# Reading a Copper Chaperone's Surface Through a Nanobody

Methionine is an unusual residue to find clustered on a protein surface, yet here several sit beside a pair of histidines. The target is the copper chaperone PCu(A)C from the Bacteroidota/Chlorobiota group, a family that uses such side chains to hold copper. Around this patch lie loops carrying arginines, a leucine and a proline, and the binder is a nanobody. All the structures and binding outcomes below are computed, and none has been measured.

Target sequence: MLRKLFDTIARRNLSLGGVAALLLAACGTPQNHQTEEANGGITITQMWGTPGLAGRVSAAYGTIANHGTEPDSLITITSTAAPSIEVHQMVEQEGMMRMRGMKWPVVIAPGDSLALAPGGTHLMLMDLPQSLKVGDSITLRLRFARAGERGVRLAIGDRYLH

Starting nanobody: QVQLQESGGGLVQAGGSLRLSCAASGSIISDLDVDWDRQAPGKQRELVATIDIKGKPAYADSVKGRFTISRDNAKNTVYLQMNSLKPEDTAVYYCNAARDYYIDPSLAYWGQGTQVTVSS

Structure prediction before any mutation:
């Protein structure tokens, strides 16, 4: 009795078609692809520094981001342009903003960054053997515990952002 | 808030002298690091001299031995004594002041500048 199935099947409706849904959180997809993945998860961008006189200091700014899955530590920063380079932070003390040196190493958690900006955390190039002028360029060498050494160019610009 | 006014510029013959003043109002200049910068036409701005709150000066190599920066806290004023002037010293001279040397340009105060012209 096989003949009856085809003629009387009324299709009642498909209740739901659209399953929308693809919930995927590809966590950690970087939006800025310029240098992020090429550097083993460490990117160093927008580096610039201030002018400074011989025997004095200069400041440097930029962003150091850890796009990796493990913590990394900035162990040292060196340059032939300065005998000592420190990471300084701004802290509020007694109602005033004051500069304080951070201890080495500086840890950068996975997915985190070290923002070096005027009015915040920054590098200090100490005891300059020679003056740095607007238009000069120097090389910084940043050493990370996991990512290894990175050389970056530091352009000396107007220390007041006009 | 804090306002800075430069004065003492002018026209001078090579080998001459000028004294620039940076007078502060609205705050105490003794609490601020003070710099003199200069900019000649078509050139980058140049840091010329600095004096910190302890009165310790520093100079660009191009002016060392000829220029002297000093402060007079009683007059709320910083000076730049410029001796043995050269045509290369022709520029607009700016003073600026900030707490804690270089740490926050947004907290720095700038003057309007004073013209120095050195004829040969």
């Amino acid at each position: 009795m096989l003949r009856k199935l085809f003629d009387t099947i009324a299709r009642r409706n498909l209740s739901l078609g659209g399953v929308a849904a693809l919930l995927l959180a590809a966590c950690g997809t970087p939006q800025n692809h310029q240098t992020e993945e090429a550097n083993g998860g460490i990117t160093i961008t927008q580096m610039w520094g201030t002018p400074g006189l011989a025997g004095r200091v200069s400041a440097a700014y930029g962003t150091i981001a850890n796009h990796g899955t493990e913590p990394d530590s900035l162990i040292t920063i060196t340059s032939t342009a300065a005998p000592s380079i420190e990471v300084h932070q701004m802290v509020e003390q007694e109602g005033m903003m004051r500069m304080r040196g951070m201890k080495w190493p500086v840890v950068i958690a996975p997915g985190d960054s070290l923002a070096l900006a005027p009015g915040g955390t920054h590098l200090m190039l100490m005891d300059l053997p020679q003056s740095l002028k607007v238009g000069d360029s120097i090389t910084l060498r940043l050493r990370f515990a996991r990512a290894g050494e990175r050389g970056v160019r530091l352009a000396i610009g107007d220390r007041y952002l006009h | 808030q804090v306002q800075l006014q430069e004065s003492g510029g002018g026209l001078v013959q090579a080998g001459g002298s000028l004294r620039l003043s940076c007078a502060a109002s609205g705050s105490i200049i003794s609490d601020l690091d003070v710099d003199w910068d200069r900019q000649a036409p078509g050139k980058q701005r140049e840091l010329v001299a600095t004096i910190d709150i302890k009165g310790k000066p520093a100079y660009a190599d191009s002016v060392k031995g000829r220029f002297t920066i000093s402060r007079d806290n009683a007059k709320n004023t910083v000076y730049l004594q410029m001796n043995s002037l050269k045509p290369e010293d022709t520029a607009v001279y700016y003073c600026n002041a900030a707490r804690d040397y270089y740490i926050d340009p947004s907290l720095a105060y700038w003057g309007q500048g004073t013209q120095v012209t050195v004829s040969s």

At the start, the nanobody's D35 and D37 form salt bridges with the target's R159, and D52 forms one with R56. In CDR3, I103 packs on M90, M99 and H122. Each trial alters the best design so far, the parent.

## The L53–R56 loop and its surroundings

Trial 1 makes D33→E/A58→F. In CDR1, D33 has no steady contact; in CDR2, A58 packs on the target's L53 and R56. What do a longer acid and a large aromatic ring do here?

Prediction: the design is predicted to bind more tightly and becomes the parent. E33 now forms a salt bridge with R56, and F58 adds G55 to its packing, though K56 and P57 lose backbone hydrogen bonds to R56. Opposite charge and added hydrophobic area probably help, but their shares can't be separated.

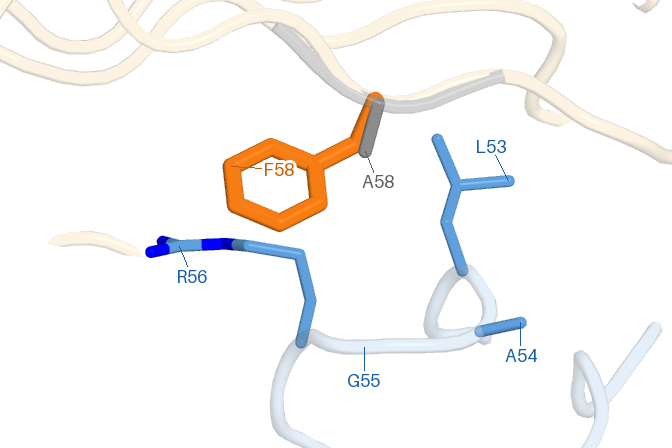
Close-up of A58→F, with the old side chain gray, the new one orange and the target's L53, A54, G55 and R56 blue. The close-ups each come from a single predicted structure, whose polar contacts are dashed; a bond that most other predictions lack is treated as absent in the text.

Trial 2 turns to CDR3 with D100→V/Y101→W. D100 only brushes the target's M97, and Y101 lightly meets R56, V57 and R159. Does more hydrophobic surface pay?

Prediction: no real difference, so the parent stays. V100 has no steady contact, and W101 makes only light ones, with T50, P51, R56 and R159. The larger ring probably finds too little to pack against.

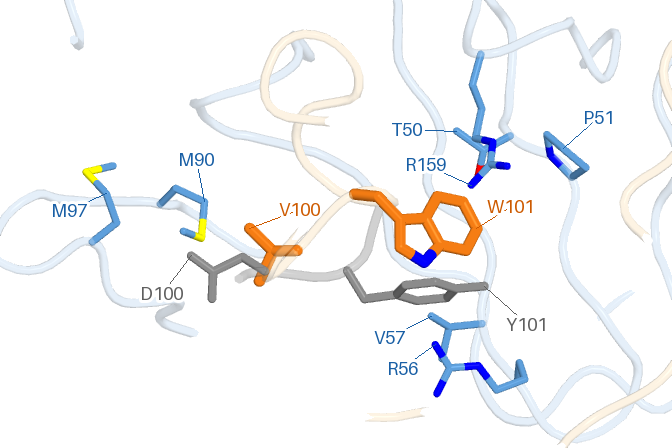
Close-up of D100→V/Y101→W near the target's R56, V57, M97 and R159.

Trial 3 makes F58→W/N96→E. F58 packs on L53, G55 and R56, while N96, in CDR3, lightly touches R159. Can a bigger ring and a new acid improve on them?

Prediction: far inferior by the score; the parent stays. The model settles on no trustworthy pose, so there are no contacts to explain the drop or divide the blame.

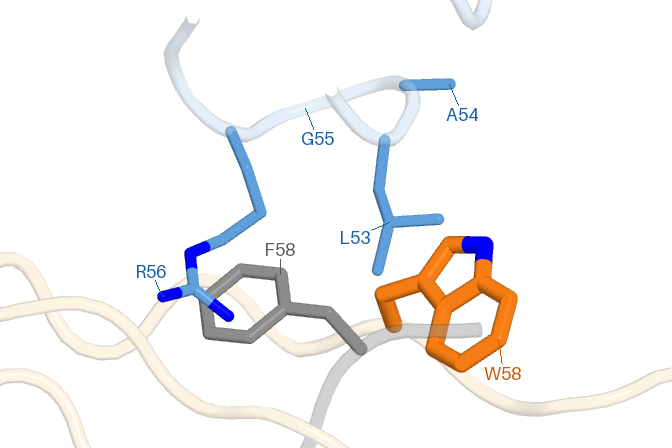
Close-up of F58→W beside the target's L53, A54, G55 and R56.

Trial 4 makes F58→S/R99→P. The parent's F58 covers L53, G55 and R56; R99, in CDR3, has no steady contact. Will a small polar residue do at 58?

Prediction: the pair is predicted to bind more weakly and is not kept. S58 still packs on L53 and R56 but loses G55, and P99 gains nothing. Lost hydrophobic area is a likely factor, though proline's stiffness could also matter.

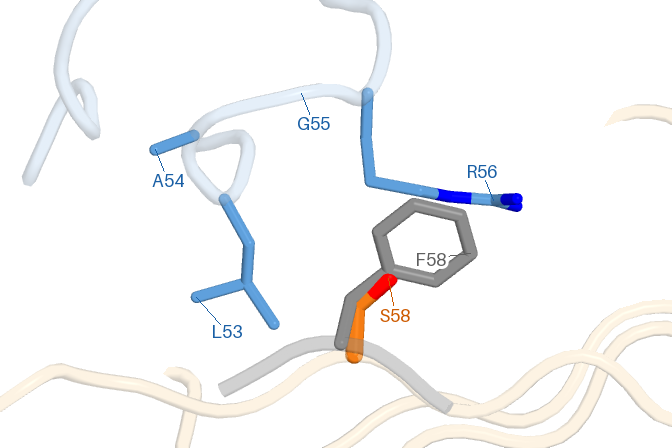
Close-up of F58→S beside the target's L53, A54, G55 and R56.

## The methionine and histidine patch

Trial 5 makes Y59→I/I103→V. Y59, in CDR2, grazes L53. I103 packs on M90 and M99, and its backbone pairs with that of G119. How much does one methylene group matter at 103?

Prediction: much weaker binding is predicted, and the parent stays. V103 keeps M99 and the G119 pairing and gains H122, but loses M90; elsewhere, R45 no longer packs on D158. The shorter side chain may fill the patch less well, but these modest shifts don't fully explain so large a drop.

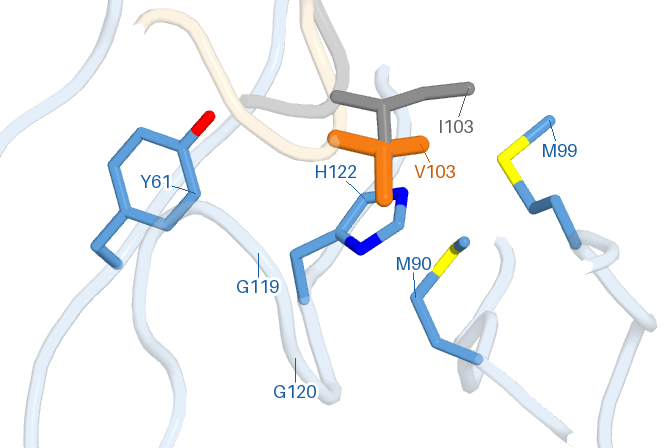
Close-up of I103→V near the target's M90, M99, G119 and H122.

Trial 6 makes F58→M/D100→N. F58 has its packing on L53, G55 and R56, and D100 its slight touch on M97. Is a flexible hydrophobic side chain as good as a ring?

Prediction: inferior by the score, so the parent is kept. M58 packs on the same three residues, N100 lightly touches M97 and R98, and the binder's T50 even gains a hydrogen bond to R56. The contacts don't explain the loss.

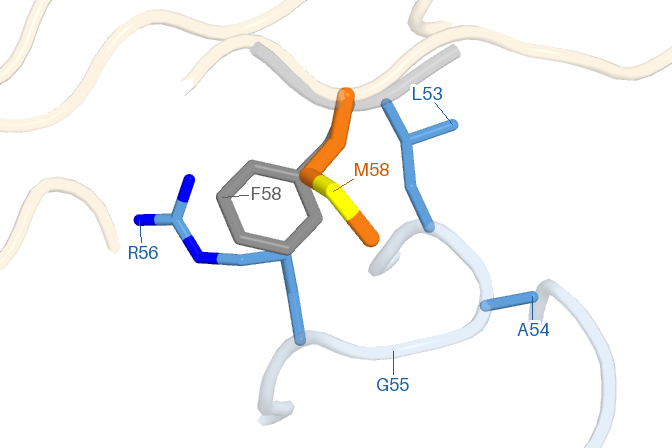
Close-up of F58→M beside the target's L53, A54, G55 and R56.

Trial 7 makes F58→D/I103→Q. Both parent residues are hydrophobic: F58 packs on the L53–R56 loop, I103 on M90 and M99. Can polar groups take over at both places?

Prediction: far weaker binding is predicted, and the parent stays. No reliable pose emerges, so the contacts can't show which change does the harm. Losing two hydrophobic side chains at once is a plausible cause.

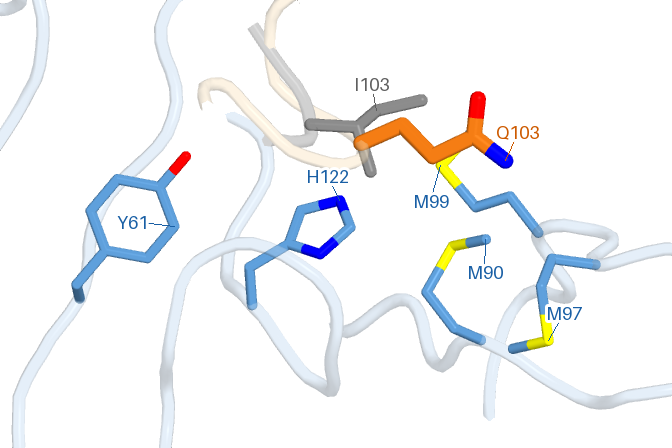
Close-up of I103→Q near the target's M90, M97, M99 and H122.

Trial 8 makes N96→P/Y101→P. N96 lightly touches R159, and Y101 skims R56, V57 and R159. What happens when CDR3 gets two stiff residues?

Prediction: level with the parent, which is retained. P96 packs on Y160, as P105 now does, while P101 keeps only a faint touch on R159 and D104 stops packing on P118. Gains and losses may roughly cancel.

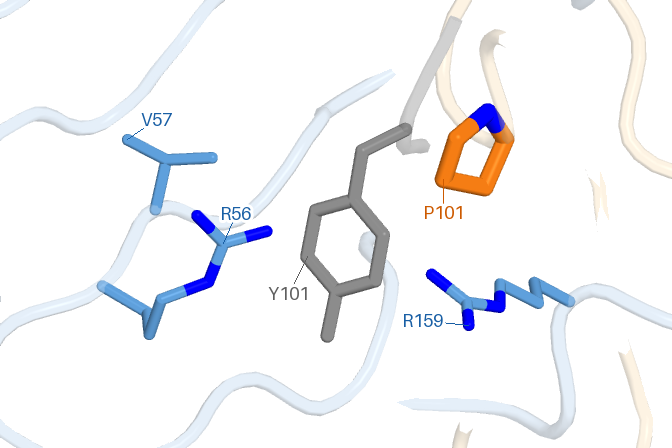
Close-up of Y101→P near the target's R56, V57 and R159.

Trial 9 makes F58→N/D100→M. F58 packs on L53, G55 and R56; D100 barely reaches M97. Could a hydrogen-bonding group at 58 and a methionine at 100 do more?

Prediction: far inferior by the score; the parent stays. N58 does hydrogen-bond to the backbone of A54, and M100 packs on M90 and M99, but the packing on G55 is gone. The new contacts evidently don't compensate, perhaps because asparagine offers less hydrophobic surface than phenylalanine.

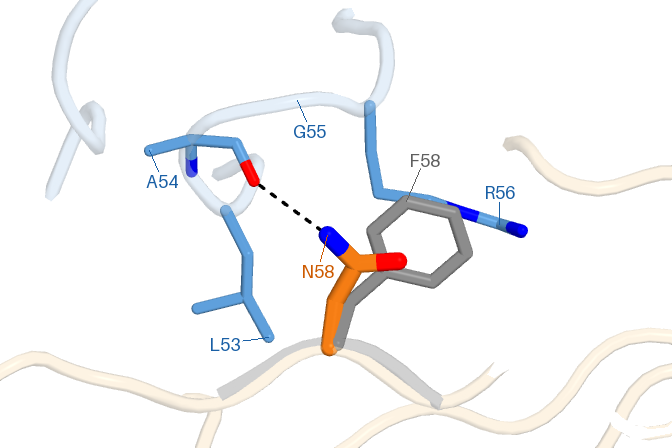
Close-up of F58→N beside the target's L53, A54, G55 and R56.

## R159 and the tip of CDR3

Trial 10 makes D35→T/N96→I. D35, in CDR1, forms a salt bridge with R159, which N96 also lightly touches. Is that salt bridge essential?

Prediction: about equal to the parent, which stays. T35 has no steady contact, and I96 lightly touches R159 and Y160. The nearby acid D37 may be enough to satisfy R159's charge.

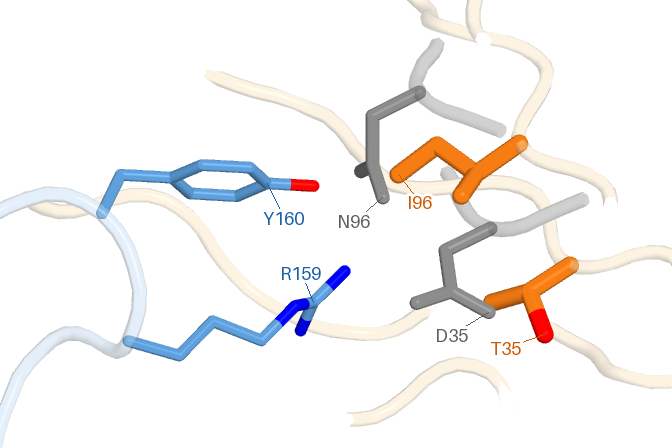
Close-up of D35→T/N96→I near the target's R159 and Y160.

Trial 11 makes Y101→D/I103→D. Y101 makes light contacts with R56, V57 and R159, while I103 packs on M90 and M99 and pairs with G119. What do two acids do at the tip of CDR3?

Prediction: the design is superior by the score and becomes the parent. The pose shifts: D103 hydrogen-bonds to H88 and H122 and still packs on M99, D101 barely touches M99, and D104 gains a hydrogen bond to Y61. An acid's polarity and charge plausibly suit the histidines, though Y101→D came along too.

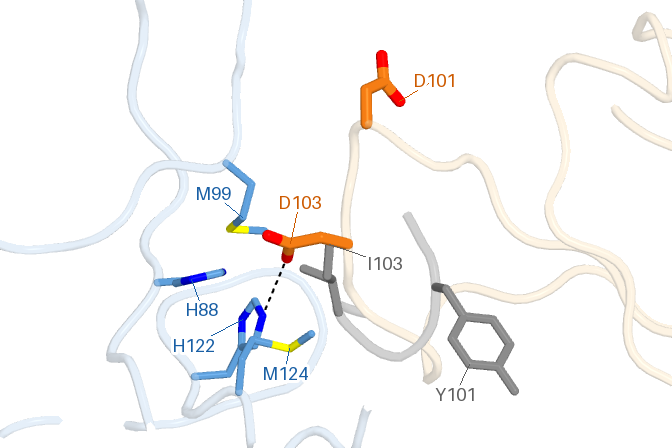
Close-up of Y101→D/I103→D near the target's H88, M99, H122 and M124, with the old binder laid onto the new pose.

Trial 12 makes F58→A/D103→Y. F58 packs on L53, G55 and R56; D103 has its hydrogen bonds to H88 and H122. Would an aromatic at 103 serve better among the methionines?

Prediction: weaker binding is predicted, and the parent remains. Y103 packs on V57, M99 and M124 but gives up both histidine hydrogen bonds, while A58 loses G55. Either loss could contribute.

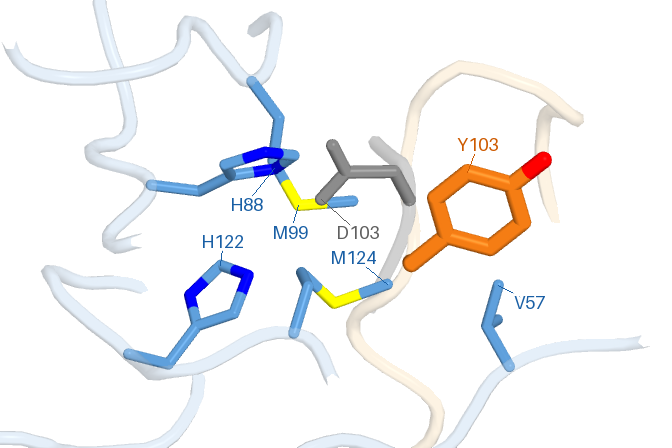
Close-up of D103→Y near the target's V57, H88, M99, H122 and M124.

## The Y61–P118 stretch and back to R159

Trial 13 makes S106→G/A108→R, late in CDR3. S106 hydrogen-bonds to Y61 and packs on Y61 and P118; A108 has no steady contact. Can the loop spare a side chain, and is an arginine welcome near R159?

Prediction: tighter binding is predicted, giving a new parent. G106 keeps a hydrogen bond to Y61 through its backbone, and R108 packs on R159 despite the like charge. Arginine's size probably adds contact where alanine had none, but the two effects aren't isolated.

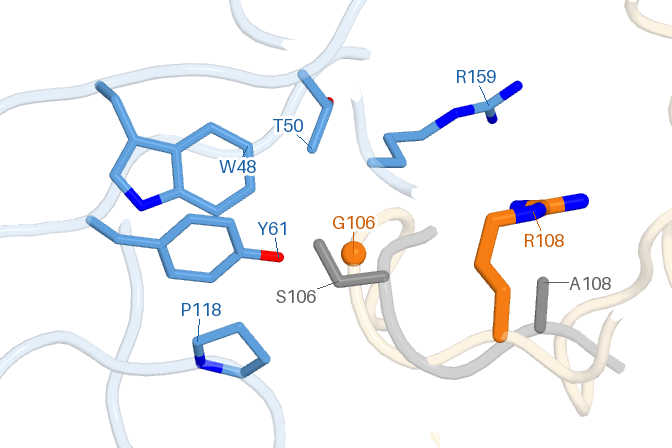
Close-up of S106→G/A108→R near the target's Y61, P118 and R159.

Trial 14 makes T50→D/G106→R. The binder's T50, in CDR2, lightly touches L53 and R56, and G106 has its backbone hydrogen bond to Y61. Do two charged side chains add grip?

Prediction: inferior by the score; the parent stays. D50 gains a salt bridge with R56, and R106 packs on P118 and hydrogen-bonds to its backbone. But the pose shifts, and D103 loses H88 and M99. The bulk of R106 may push the loop out of place.

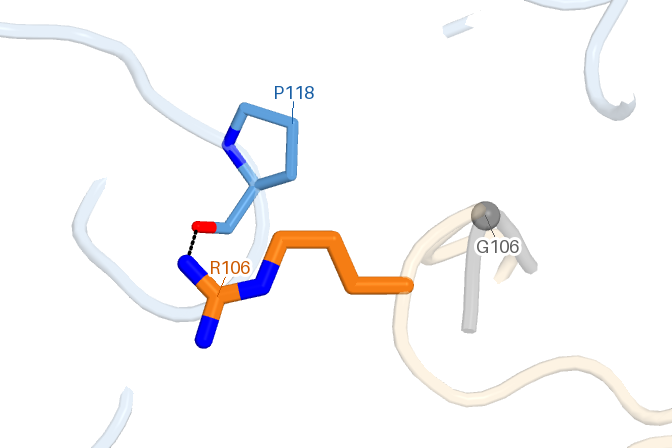
Close-up of G106→R near the target's P118, with the old binder laid onto the new pose.

Trial 15 makes D101→Y/Y102→F. D101 barely touches M99, and Y102 packs on M90 and M97. Does the hydroxyl on Y102 matter?

Prediction: a tie, and the parent is kept. Y101 lightly touches M97 and M99, while F102 packs on M90 alone. An aromatic ring remains at 102, which may be what counts.

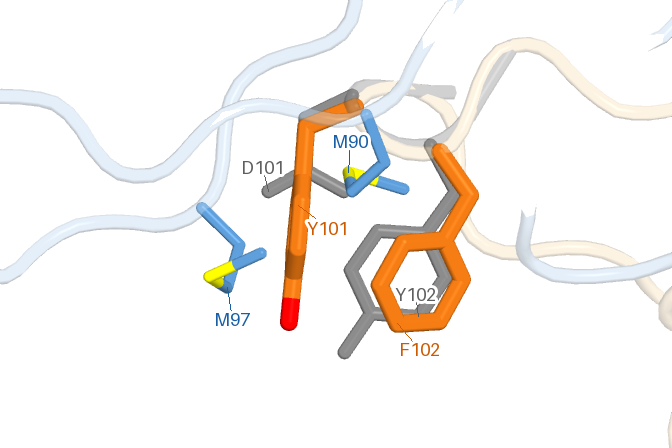
Close-up of D101→Y/Y102→F near the target's M90 and M97.

Trial 16 makes I53→T/F58→A. I53, in CDR2, has no steady contact; F58 packs on L53, G55 and R56. Can CDR2 manage with less hydrophobic bulk?

Prediction: no meaningful change; the parent stays. A58 loses G55, and E33 loses its salt bridge with R56, but the binder's T50 now packs on L53 and R56 and K56 regains a backbone hydrogen bond to R56. These gains may offset the losses.

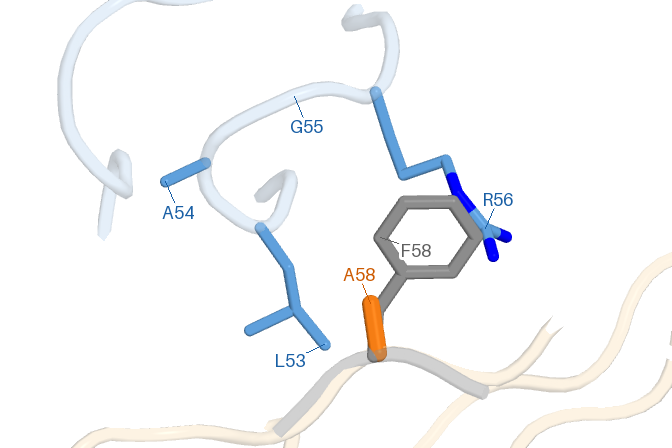
Close-up of F58→A beside the target's L53, A54, G55 and R56.

Trial 17 makes D101→T/L107→Y. D101 has its slight contact with M99, and L107 lightly touches Y61 and G119. Is there room for a ring at 107?

Prediction: on a par with the parent, which is retained. Y107 packs on P118 and G119, and T101 barely touches R98 and M99. The ring fits, but its extra contact brings no clear predicted gain.

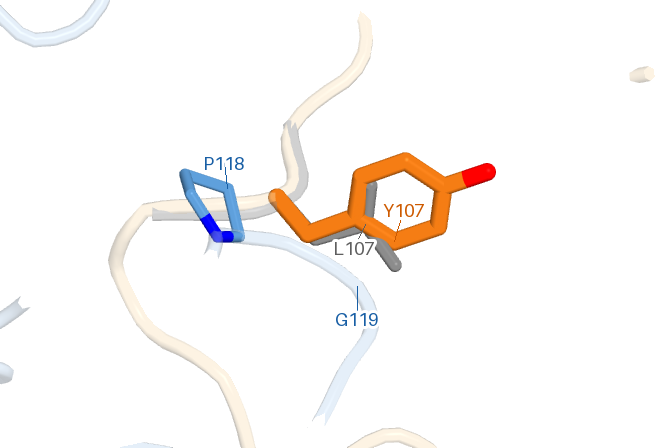
Close-up of L107→Y near the target's P118 and G119.

Trial 18 makes D35→S/R108→Q. D35 forms a salt bridge with R159, while R108 packs on that same residue despite the like charge. Does removing both charges ease matters?

Prediction: weaker binding is predicted, and the parent stands. Q108 still packs on R159, S35 barely touches it, and N96 gains a hydrogen bond to it. Losing the attractive charge of D35 may hurt, though its loss in trial 10 cost nothing visible.

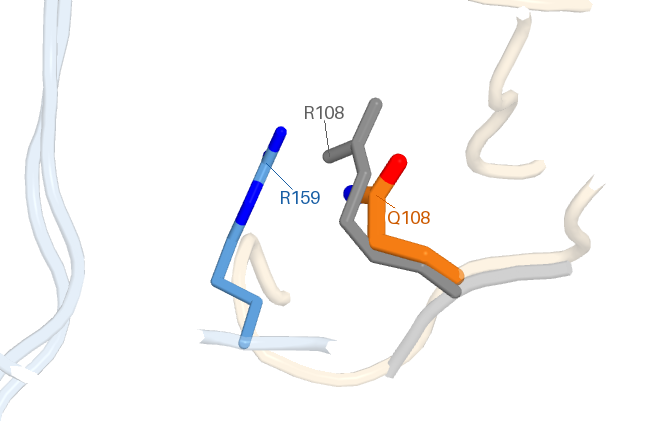
Close-up of R108→Q near the target's R159.

## The best design

The best design is the parent set in trial 13, carrying D33→E, A58→F, Y101→D, I103→D, S106→G and A108→R. It is predicted to bind far more tightly than the start.

Final nanobody: QVQLQESGGGLVQAGGSLRLSCAASGSIISDLEVDWDRQAPGKQRELVATIDIKGKPFYADSVKGRFTISRDNAKNTVYLQMNSLKPEDTAVYYCNAARDDYDDPGLRYWGQGTQVTVSS

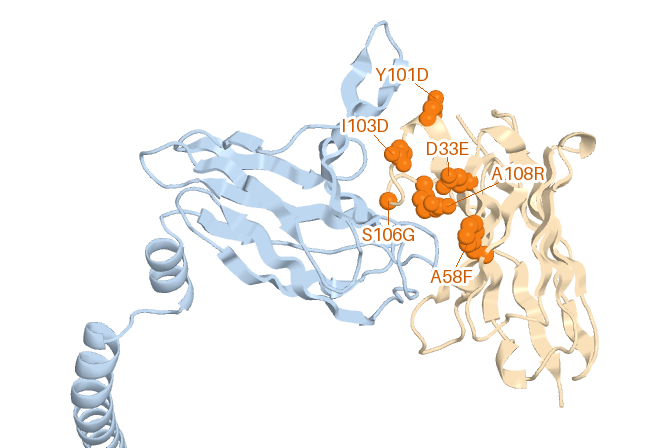
The whole final complex, with the target pale blue, the binder pale orange and the side chains that differ from the start as orange spheres.

## What this target wants from a binder

The predictions favor acids facing the target's arginines: E33 toward R56, and D35 and D37 toward R159. D35 looks partly replaceable, and D37 was never varied.

At 58, beside L53 and G55, phenylalanine is the residue carried forward. Serine, methionine and asparagine all came in weaker pairs, and tryptophan and aspartate in pairs with no reliable pose. Alanine tied once, so the preference isn't absolute.

Position 103 is the sensitive one. Aspartate, reaching H88, H122 and M99, is favored over the original isoleucine, though it arrived with D101. Valine, glutamine and tyrosine all appeared in losing pairs. Position 101 is forgiving, and 102 accepts tyrosine or phenylalanine against the methionines.

Near Y61 and P118, glycine at 106 is favored, and a bulky arginine there is best avoided. Arginine at 108 is worth keeping despite its like charge, though its own share is unproven. New contacts alone are a poor guide: several losing designs gained them too.